What do you offer a tryptophan that sits on a helix, ringed by both greasy and charged neighbors? That is the puzzle posed by the DUF6378 domain-containing protein of Helicobacter pullorum, the target here. The binder is a nanobody, a single antibody domain that reaches out with three loops, CDR1 to CDR3. Every structure and every binding outcome below is computed from models, not measured at the bench.

The target sequence: MNNEVKEILEQRGESYGDFNAVSGDFWRMVEIIQKGDAWGNLDYNAKTALIMVTMKLARIINGGLQKDSLLDIQGYIELILKNSVDIKEAK
The starting nanobody: QVQLQESGGGLVQAGGSLRLSCAASGSLSNIISMDWDRQAPGKQRELVATITYSGYTHYADSVKGRFTISRDNAKNTVYLQMNSLKPEDTAVYYCNAWEFNERFDAVIYWGQGTQVTVSS

Predicted structure:
Amino acid sequence: MNNEVKEILEQRGESYGDFNAVSGDFWRMVEIIQKGDAWGNLDYNAKTALIMVTMKLARIINGGLQKDSLLDIQGYIELILKNSVDIKEAK
Amino acid sequence: QVQLQESGGGLVQAGGSLRLSCAASGSLSNIISMDWDRQAPGKQRELVATITYSGYTHYADSVKGRFTISRDNAKNTVYLQMNSLKPEDTAVYYCNAWEFNERFDAVIYWGQGTQVTVSS
Repeated sequence: MNNEVKEILEQRGESYGDFNAVSGDFWRMVEIIQKGDAWGNLDYNAKTALIMVTMKLARIINGGLQKDSLLDIQGYIELILKNSVDIKEAK
Repeated sequence: QVQLQESGGGLVQAGGSLRLSCAASGSLSNIISMDWDRQAPGKQRELVATITYSGYTHYADSVKGRFTISRDNAKNTVYLQMNSLKPEDTAVYYCNAWEFNERFDAVIYWGQGTQVTVSS
């Protein structure tokens, strides 16, 4: 990330939380989920939506509950339910 | 935007080896992971191997012990070393990259594919 981009993000830090904290937490969570035994075989719709949910979680834990983050999570869950072929039924 | 170019495919006899390369043109500053998928005629595309930004690797059961994924970050290139090839490995092999960009989005880029044909 170059210095100009870094400065812009720092100026906007209040809107998104501290970019470094959000980004760091996101990458730590991504590492955890990617090591899950089932992760590699999830379909790409599910993987993409879960990565985006992880990003929204990183924003929430650093910037608090924001309605748009909650609505985005809901939207990604609905996309999984609509499009994924890997969903297991509970007994 | 990022473009991925696969190379190294070809015709090989069973038991042989090939090394596939996937070079990225453009900036991949925030890689979540890079994967190899394959698609045989009449079959669905399936994951072959993945390598995460931290270097953790995952393999489909059908290729474990025979294929190795690796990455050269200086060249923005991922490799798939394929040993002990079987006719069942015949497919078009696709590279993809998952990037987390400056706008807080995860984006998937796909290559065009390289044909691997394993003759008996």

Residues are numbered sequentially along each chain. The tryptophan is W27. Around it on the target lie F26, V30 and I51, the charged E31 and K35, and, further along, W39, Y44, K47 and M52. The starting nanobody is the first baseline, and its modeled placement on this surface is uncertain, so its contacts cannot be read with confidence. Which mutations would you expect to help?

## T52Y

Begin in CDR2 with T52, a small polar residue with no reliable contact in the baseline. Does T52Y confer improved recognition of the target? No, predicted recognition worsens, and T52 stays. The new tyrosine has no dependable contacts either. Its much larger side chain may simply be hard to fit here, but that is an inference from size alone.

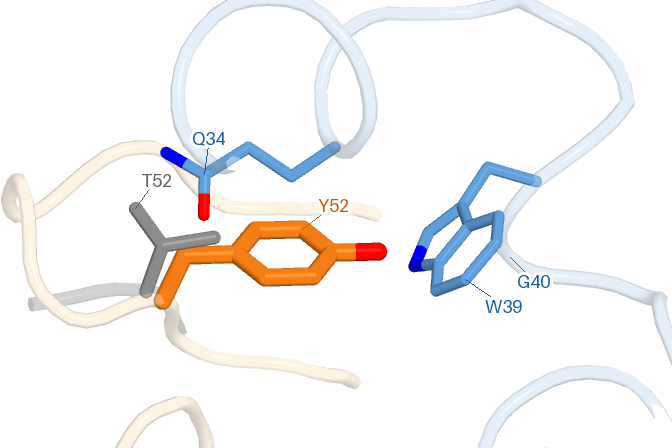
T52Y beside target residues Q34, W39 and G40, with the old side chain in gray, the new one in orange and the target in blue. Only one of the repeated predictions is pictured each time, with dashes for its possible hydrogen bonds; the description keeps to bonds found in a majority of the models.

## Y53L

One step along CDR2 is Y53, an aromatic residue whose contacts are equally unclear. What is the expected outcome of Y53L relative to the baseline? Likely impaired, so Y53 is kept. Leucine is greasy but has no aromatic ring, and that loss may matter near a target tryptophan. The model places L53 too uncertainly to confirm it.

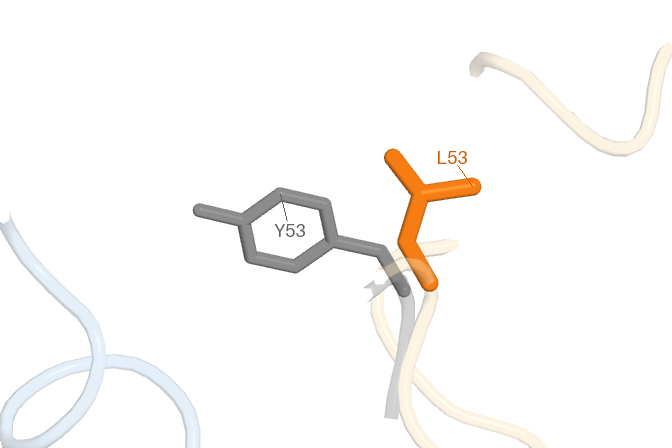
Y53L, with the old binder laid onto the new pose; no target residue is close enough to be drawn.

## Y53N with S54P

Now two neighbors change together: Y53N and S54P, again from residues without confident contacts. Would this variant be a stronger or a weaker candidate for binding the target? Weaker, by prediction, and the baseline stands. Asparagine gives up the aromatic ring and proline stiffens the backbone. Either could contribute, and the pair cannot tell us which does.

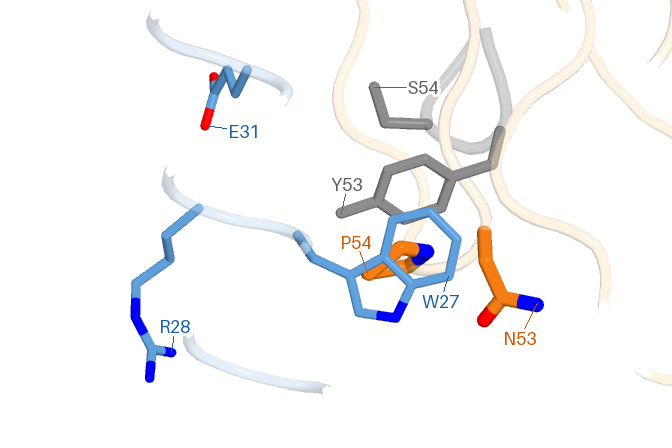
Y53N and S54P near target residues W27, R28 and E31.

## S54N

Take S54 alone, then, a small polar side chain with no settled contact. Relative to the baseline, is the S54N variant a tighter or a looser binder of the target? Looser, the models suggest, so S54 remains. Asparagine is also polar but bulkier, so size is a possible culprit. No confident contact appears to test the idea.

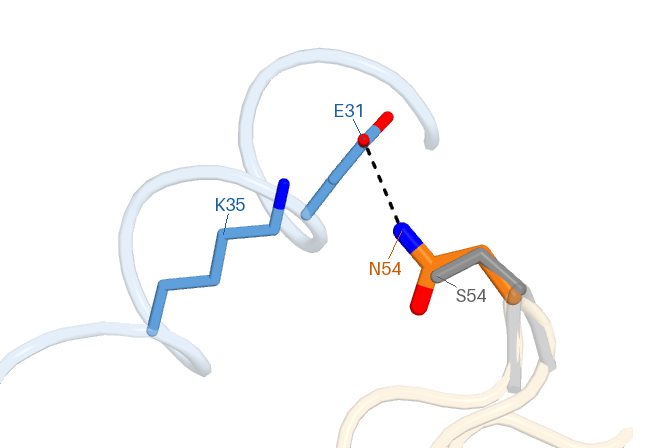
S54N near target residues E31 and K35.

## F104Y

Cross to CDR3, where F104 is a greasy aromatic whose partners are still unknown. Is binding to the target worse or better with F104Y? Worse, as predicted, and F104 is retained. The mutation keeps the ring and adds a hydroxyl. Perhaps that extra polar group is unwelcome in greasy surroundings, though the uncertain pose leaves this open.

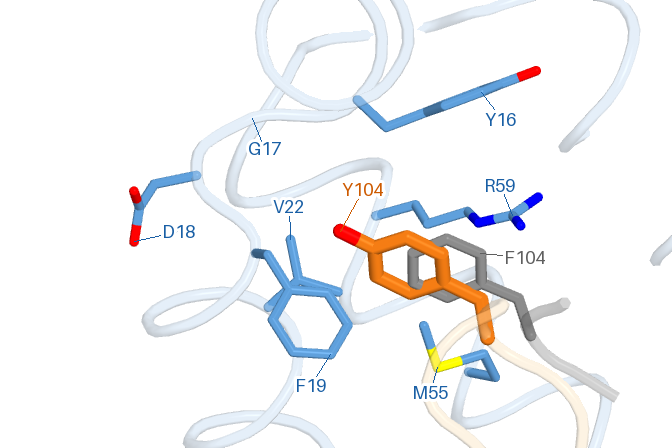
F104Y among target residues Y16, G17, D18, F19, V22, M55 and R59.

## Y56D with D105G

This candidate pairs Y56D in CDR2 with D105G in CDR3. Neither old residue has a confident contact. Does the pair confer improved recognition of the target? No; predicted recognition is about the same, and the baseline is unchanged. Yet contacts now come into view: D56 forms a salt bridge with the target's K35 but also sits near the like-charged E31, while G105 only grazes M52. Attraction and repulsion may roughly cancel, although the two mutations cannot be separated here.

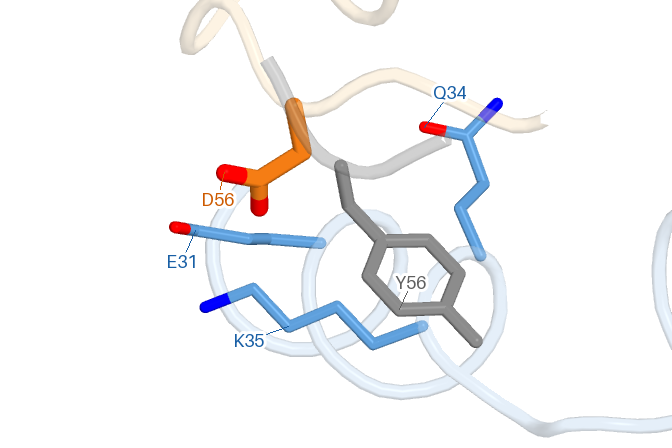
Y56D near target residues E31, Q34 and K35.

## N96D with F104W

Two CDR3 residues change next, N96D and F104W, both starting from positions with no confident contacts. What is the expected binding outcome relative to the baseline? Likely impaired, so neither is carried forward. One mutation adds a negative charge and the other enlarges an aromatic side chain. Either might be at fault, and the unclear pose does not say which.

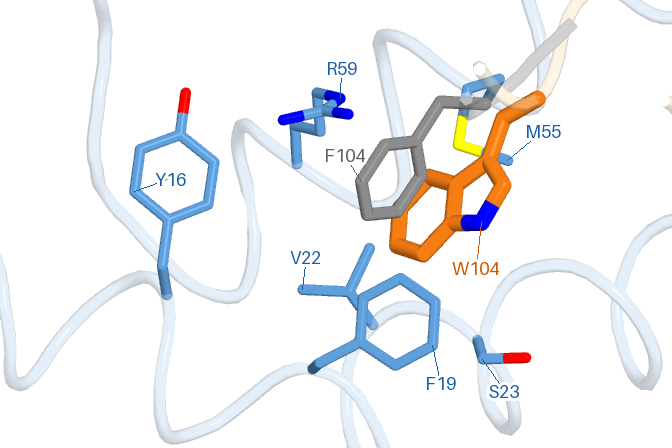
F104W among target residues Y16, F19, V22, S23, M55 and R59.

## Y56F

Return to Y56, still a tyrosine in the baseline and still without a reliable contact. Would the Y56F variant be a stronger or a weaker candidate? Weaker, it is predicted, and Y56 stays. The only change is a lost hydroxyl, so some polar character may be useful here. The model offers no confident contact to prove it.

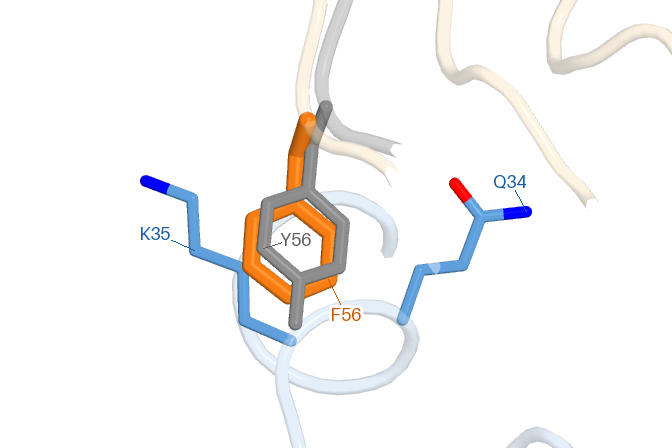
Y56F near target residues Q34 and K35.

## N96Q

What about N96 by itself, its contacts also unresolved? Relative to the baseline, is the N96Q variant a tighter or a looser binder? Looser, in the prediction, so N96 is kept. Glutamine carries the same amide on a longer side chain. Length may therefore matter, but the pose is too uncertain to show how.

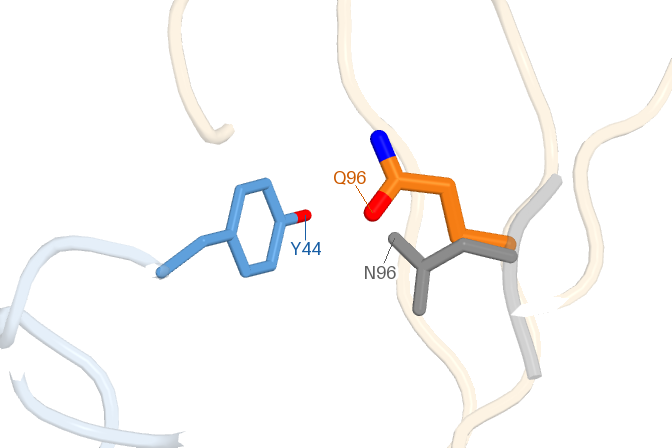
N96Q near target residue Y44.

## Y53F with A106V

Here Y53F in CDR2 joins A106V in CDR3, and again neither old residue has a confident contact. Is binding to the target worse or better with the pair? Better, by prediction, and both mutations enter the new baseline. F53 now rests against the target's W27, V30 and E31, while V106 meets T48, I51 and M52. Added greasy character at both sites probably suits these largely nonpolar neighbors, but the credit belongs to the pair.

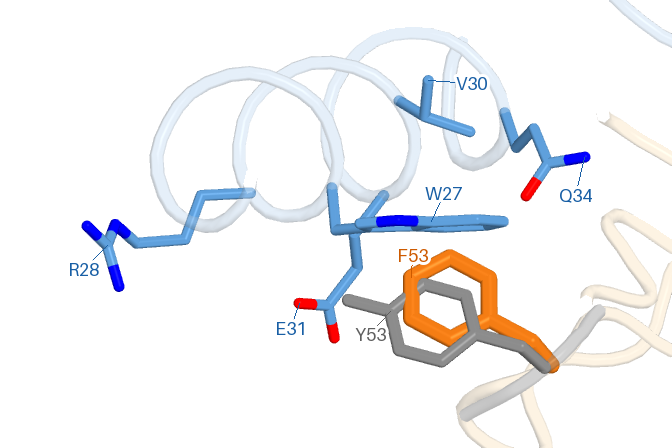
Y53F among target residues W27, R28, V30, E31 and Q34.

## S33G

In CDR1, the baseline's S33 makes only slight contact with the target's Q34. Does S33G confer improved recognition? No, predicted recognition worsens by a large margin, and S33 stays. The variant has no confident placement. So faint a contact hardly explains so large a loss; glycine's extra backbone flexibility is one possibility.

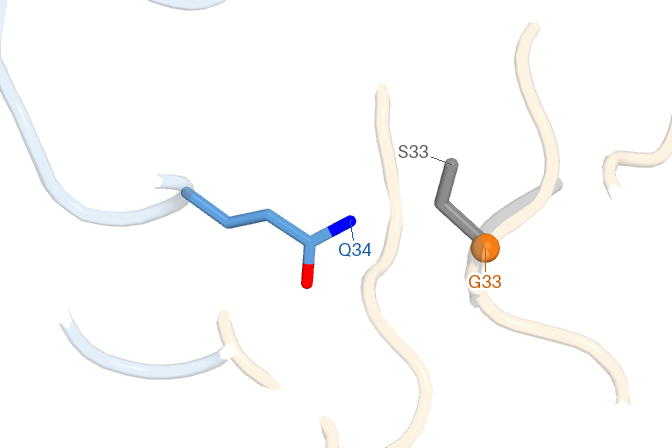
S33G near target residue Q34, with the variant laid onto the earlier design's pose.

## F53P

F53 is now in the baseline, against W27, V30 and E31. What is the expected outcome of F53P? Likely impaired, and severely, so F53 remains. The confident pose disappears with the mutation. Proline has no aromatic ring to set against W27, which probably contributes, as may its rigid backbone.

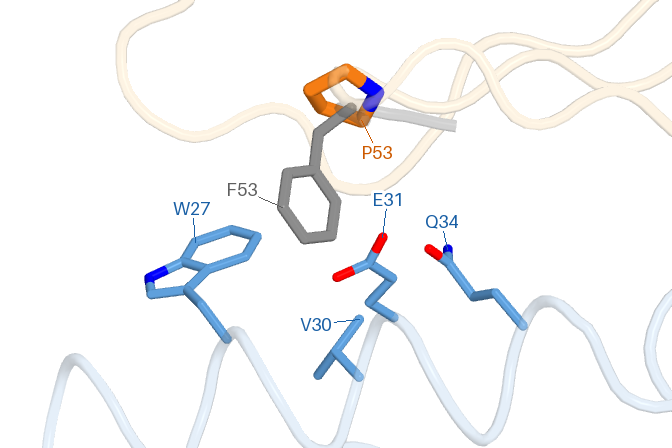
F53P near target residues W27, V30, E31 and Q34, with the variant laid onto the earlier design's pose.

## V106P

V106, the other recent arrival, touches T48, I51 and M52. Would the V106P variant be a stronger or a weaker candidate? Much weaker, according to the models, and V106 is kept. No confident contacts survive. Proline is also fairly nonpolar, so lost greasiness is an unlikely cause; its backbone rigidity is a likelier one.

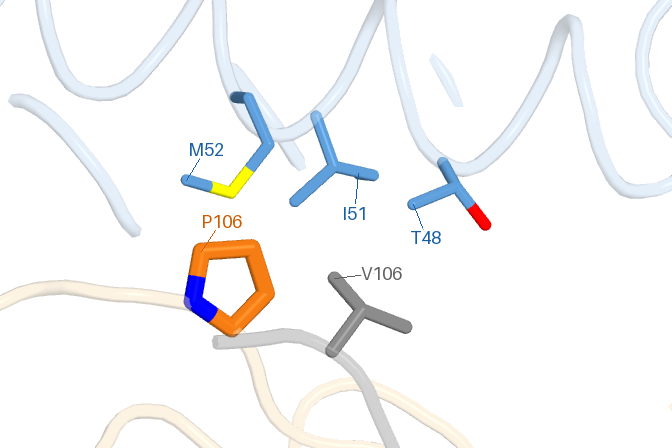
V106P near target residues T48, I51 and M52.

## I32T

Back in CDR1, the binder's I32 lies against the target's W27 and I51. Relative to the baseline, is the I32T variant a tighter or a looser binder? Far looser, by prediction, so I32 stays. T32 has no confident contacts. Threonine is smaller and more polar, a poor exchange beside two greasy residues.

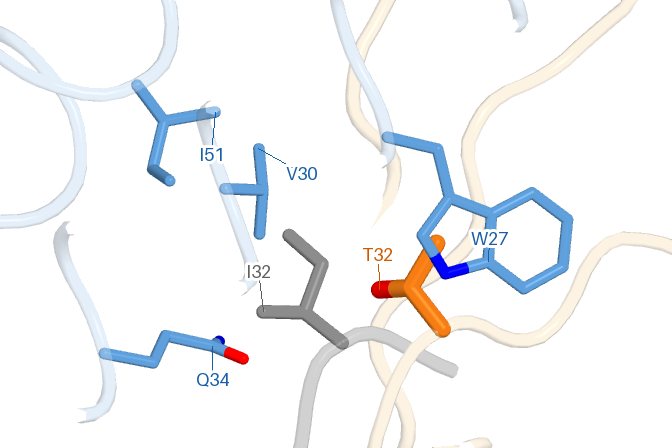
I32T among target residues W27, V30, Q34 and I51.

## I32L

Suppose the same I32, touching W27 and I51, becomes another greasy residue of equal size. Is binding to the target worse or better with I32L? Much better, in the prediction, and L32 joins the baseline. It keeps both contacts, and its backbone gains a hydrogen bond to Q34. Elsewhere, the binder's H58 gains a hydrogen bond to the backbone of Q34 and a contact with W39, while S54 loses its hydrogen bond to E31. Leucine's different branching may allow a better fit.

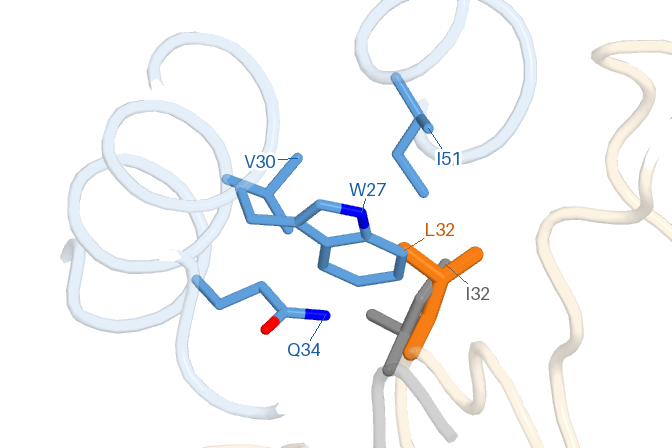
I32L among target residues W27, V30, Q34 and I51.

## D105G

D105 in CDR3 only brushes the target's M52. Does D105G, now on its own, confer improved recognition? No; predicted recognition is about the same, and D105 is retained. G105 grazes M52 just as lightly, so little changes at the site itself. H58 loses its contact with W39 and F104 its contact with M55, yet the models register no clear cost, and the contacts do not explain why.

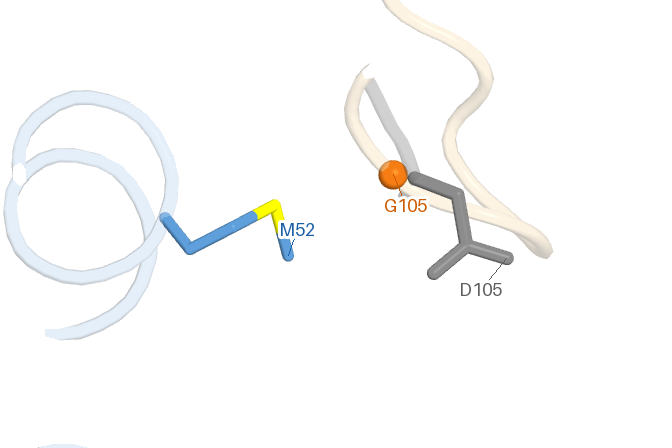
D105G near target residue M52.

## W98M

Last in CDR3 is W98, a large aromatic lying against the target's Y44 and K47. What is the expected binding outcome of W98M relative to the baseline? Likely improved, so M98 is carried forward. M98 keeps K47 but gives up Y44. The binder's D35 now hydrogen-bonds to Y44 and packs against it, and D37 packs there too, while F100 loses its contact with I51. The slimmer methionine may leave room for those aspartates.

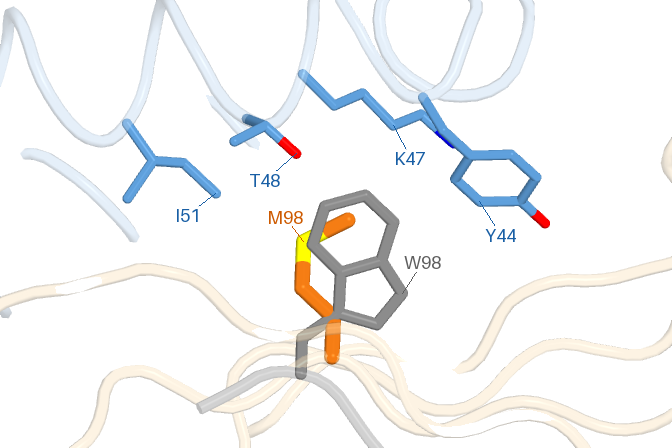
W98M among target residues Y44, K47, T48 and I51.

## What this target wants from a binder

The best design overall carries I32L, Y53F, W98M and A106V, and is predicted to bind far better than the starting nanobody: QVQLQESGGGLVQAGGSLRLSCAASGSLSNILSMDWDRQAPGKQRELVATITFSGYTHYADSVKGRFTISRDNAKNTVYLQMNSLKPEDTAVYYCNAMEFNERFDVVIYWGQGTQVTVSS

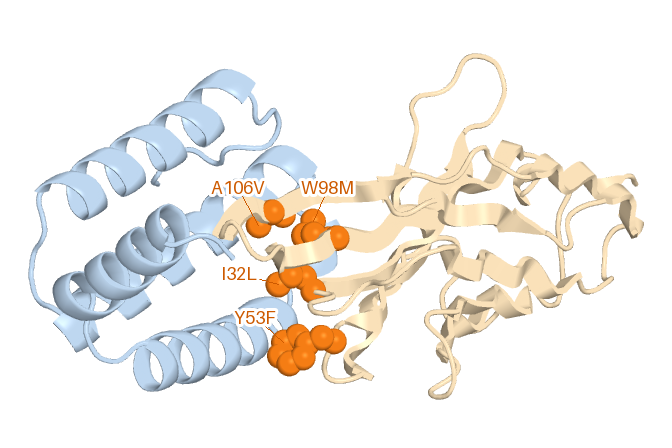
The whole final complex, with the target in pale blue, the binder in pale orange and the side chains that differ from the start as orange spheres.

The predictions favor a greasy center. Around W27 and I51, position 32 wants a nonpolar side chain, leucine over isoleucine, and not threonine. Position 53 favors an aromatic: leucine and proline fare worse, as does asparagine when paired with S54P. Phenylalanine's edge over tyrosine is less sure, because it arrived with A106V. Valine at 106 suits T48, I51 and M52, with the same doubt, and proline there is best avoided.

The rim is more polar. Y44 is met by D35, D37 and N96, and lengthening N96 to glutamine is disfavored. Methionine at 98 is preferred to tryptophan beside K47. H58 reaches the backbone of Q34, and Y56 lies against K35, where losing the hydroxyl is predicted to hurt. Keep S33, T52 and S54 small and polar, since the changes tried there look harmful. Keep F104 too, near M55: adding a hydroxyl is disfavored, while tryptophan was tried only alongside N96D. Position 105 appears tolerant, so effort is better spent elsewhere.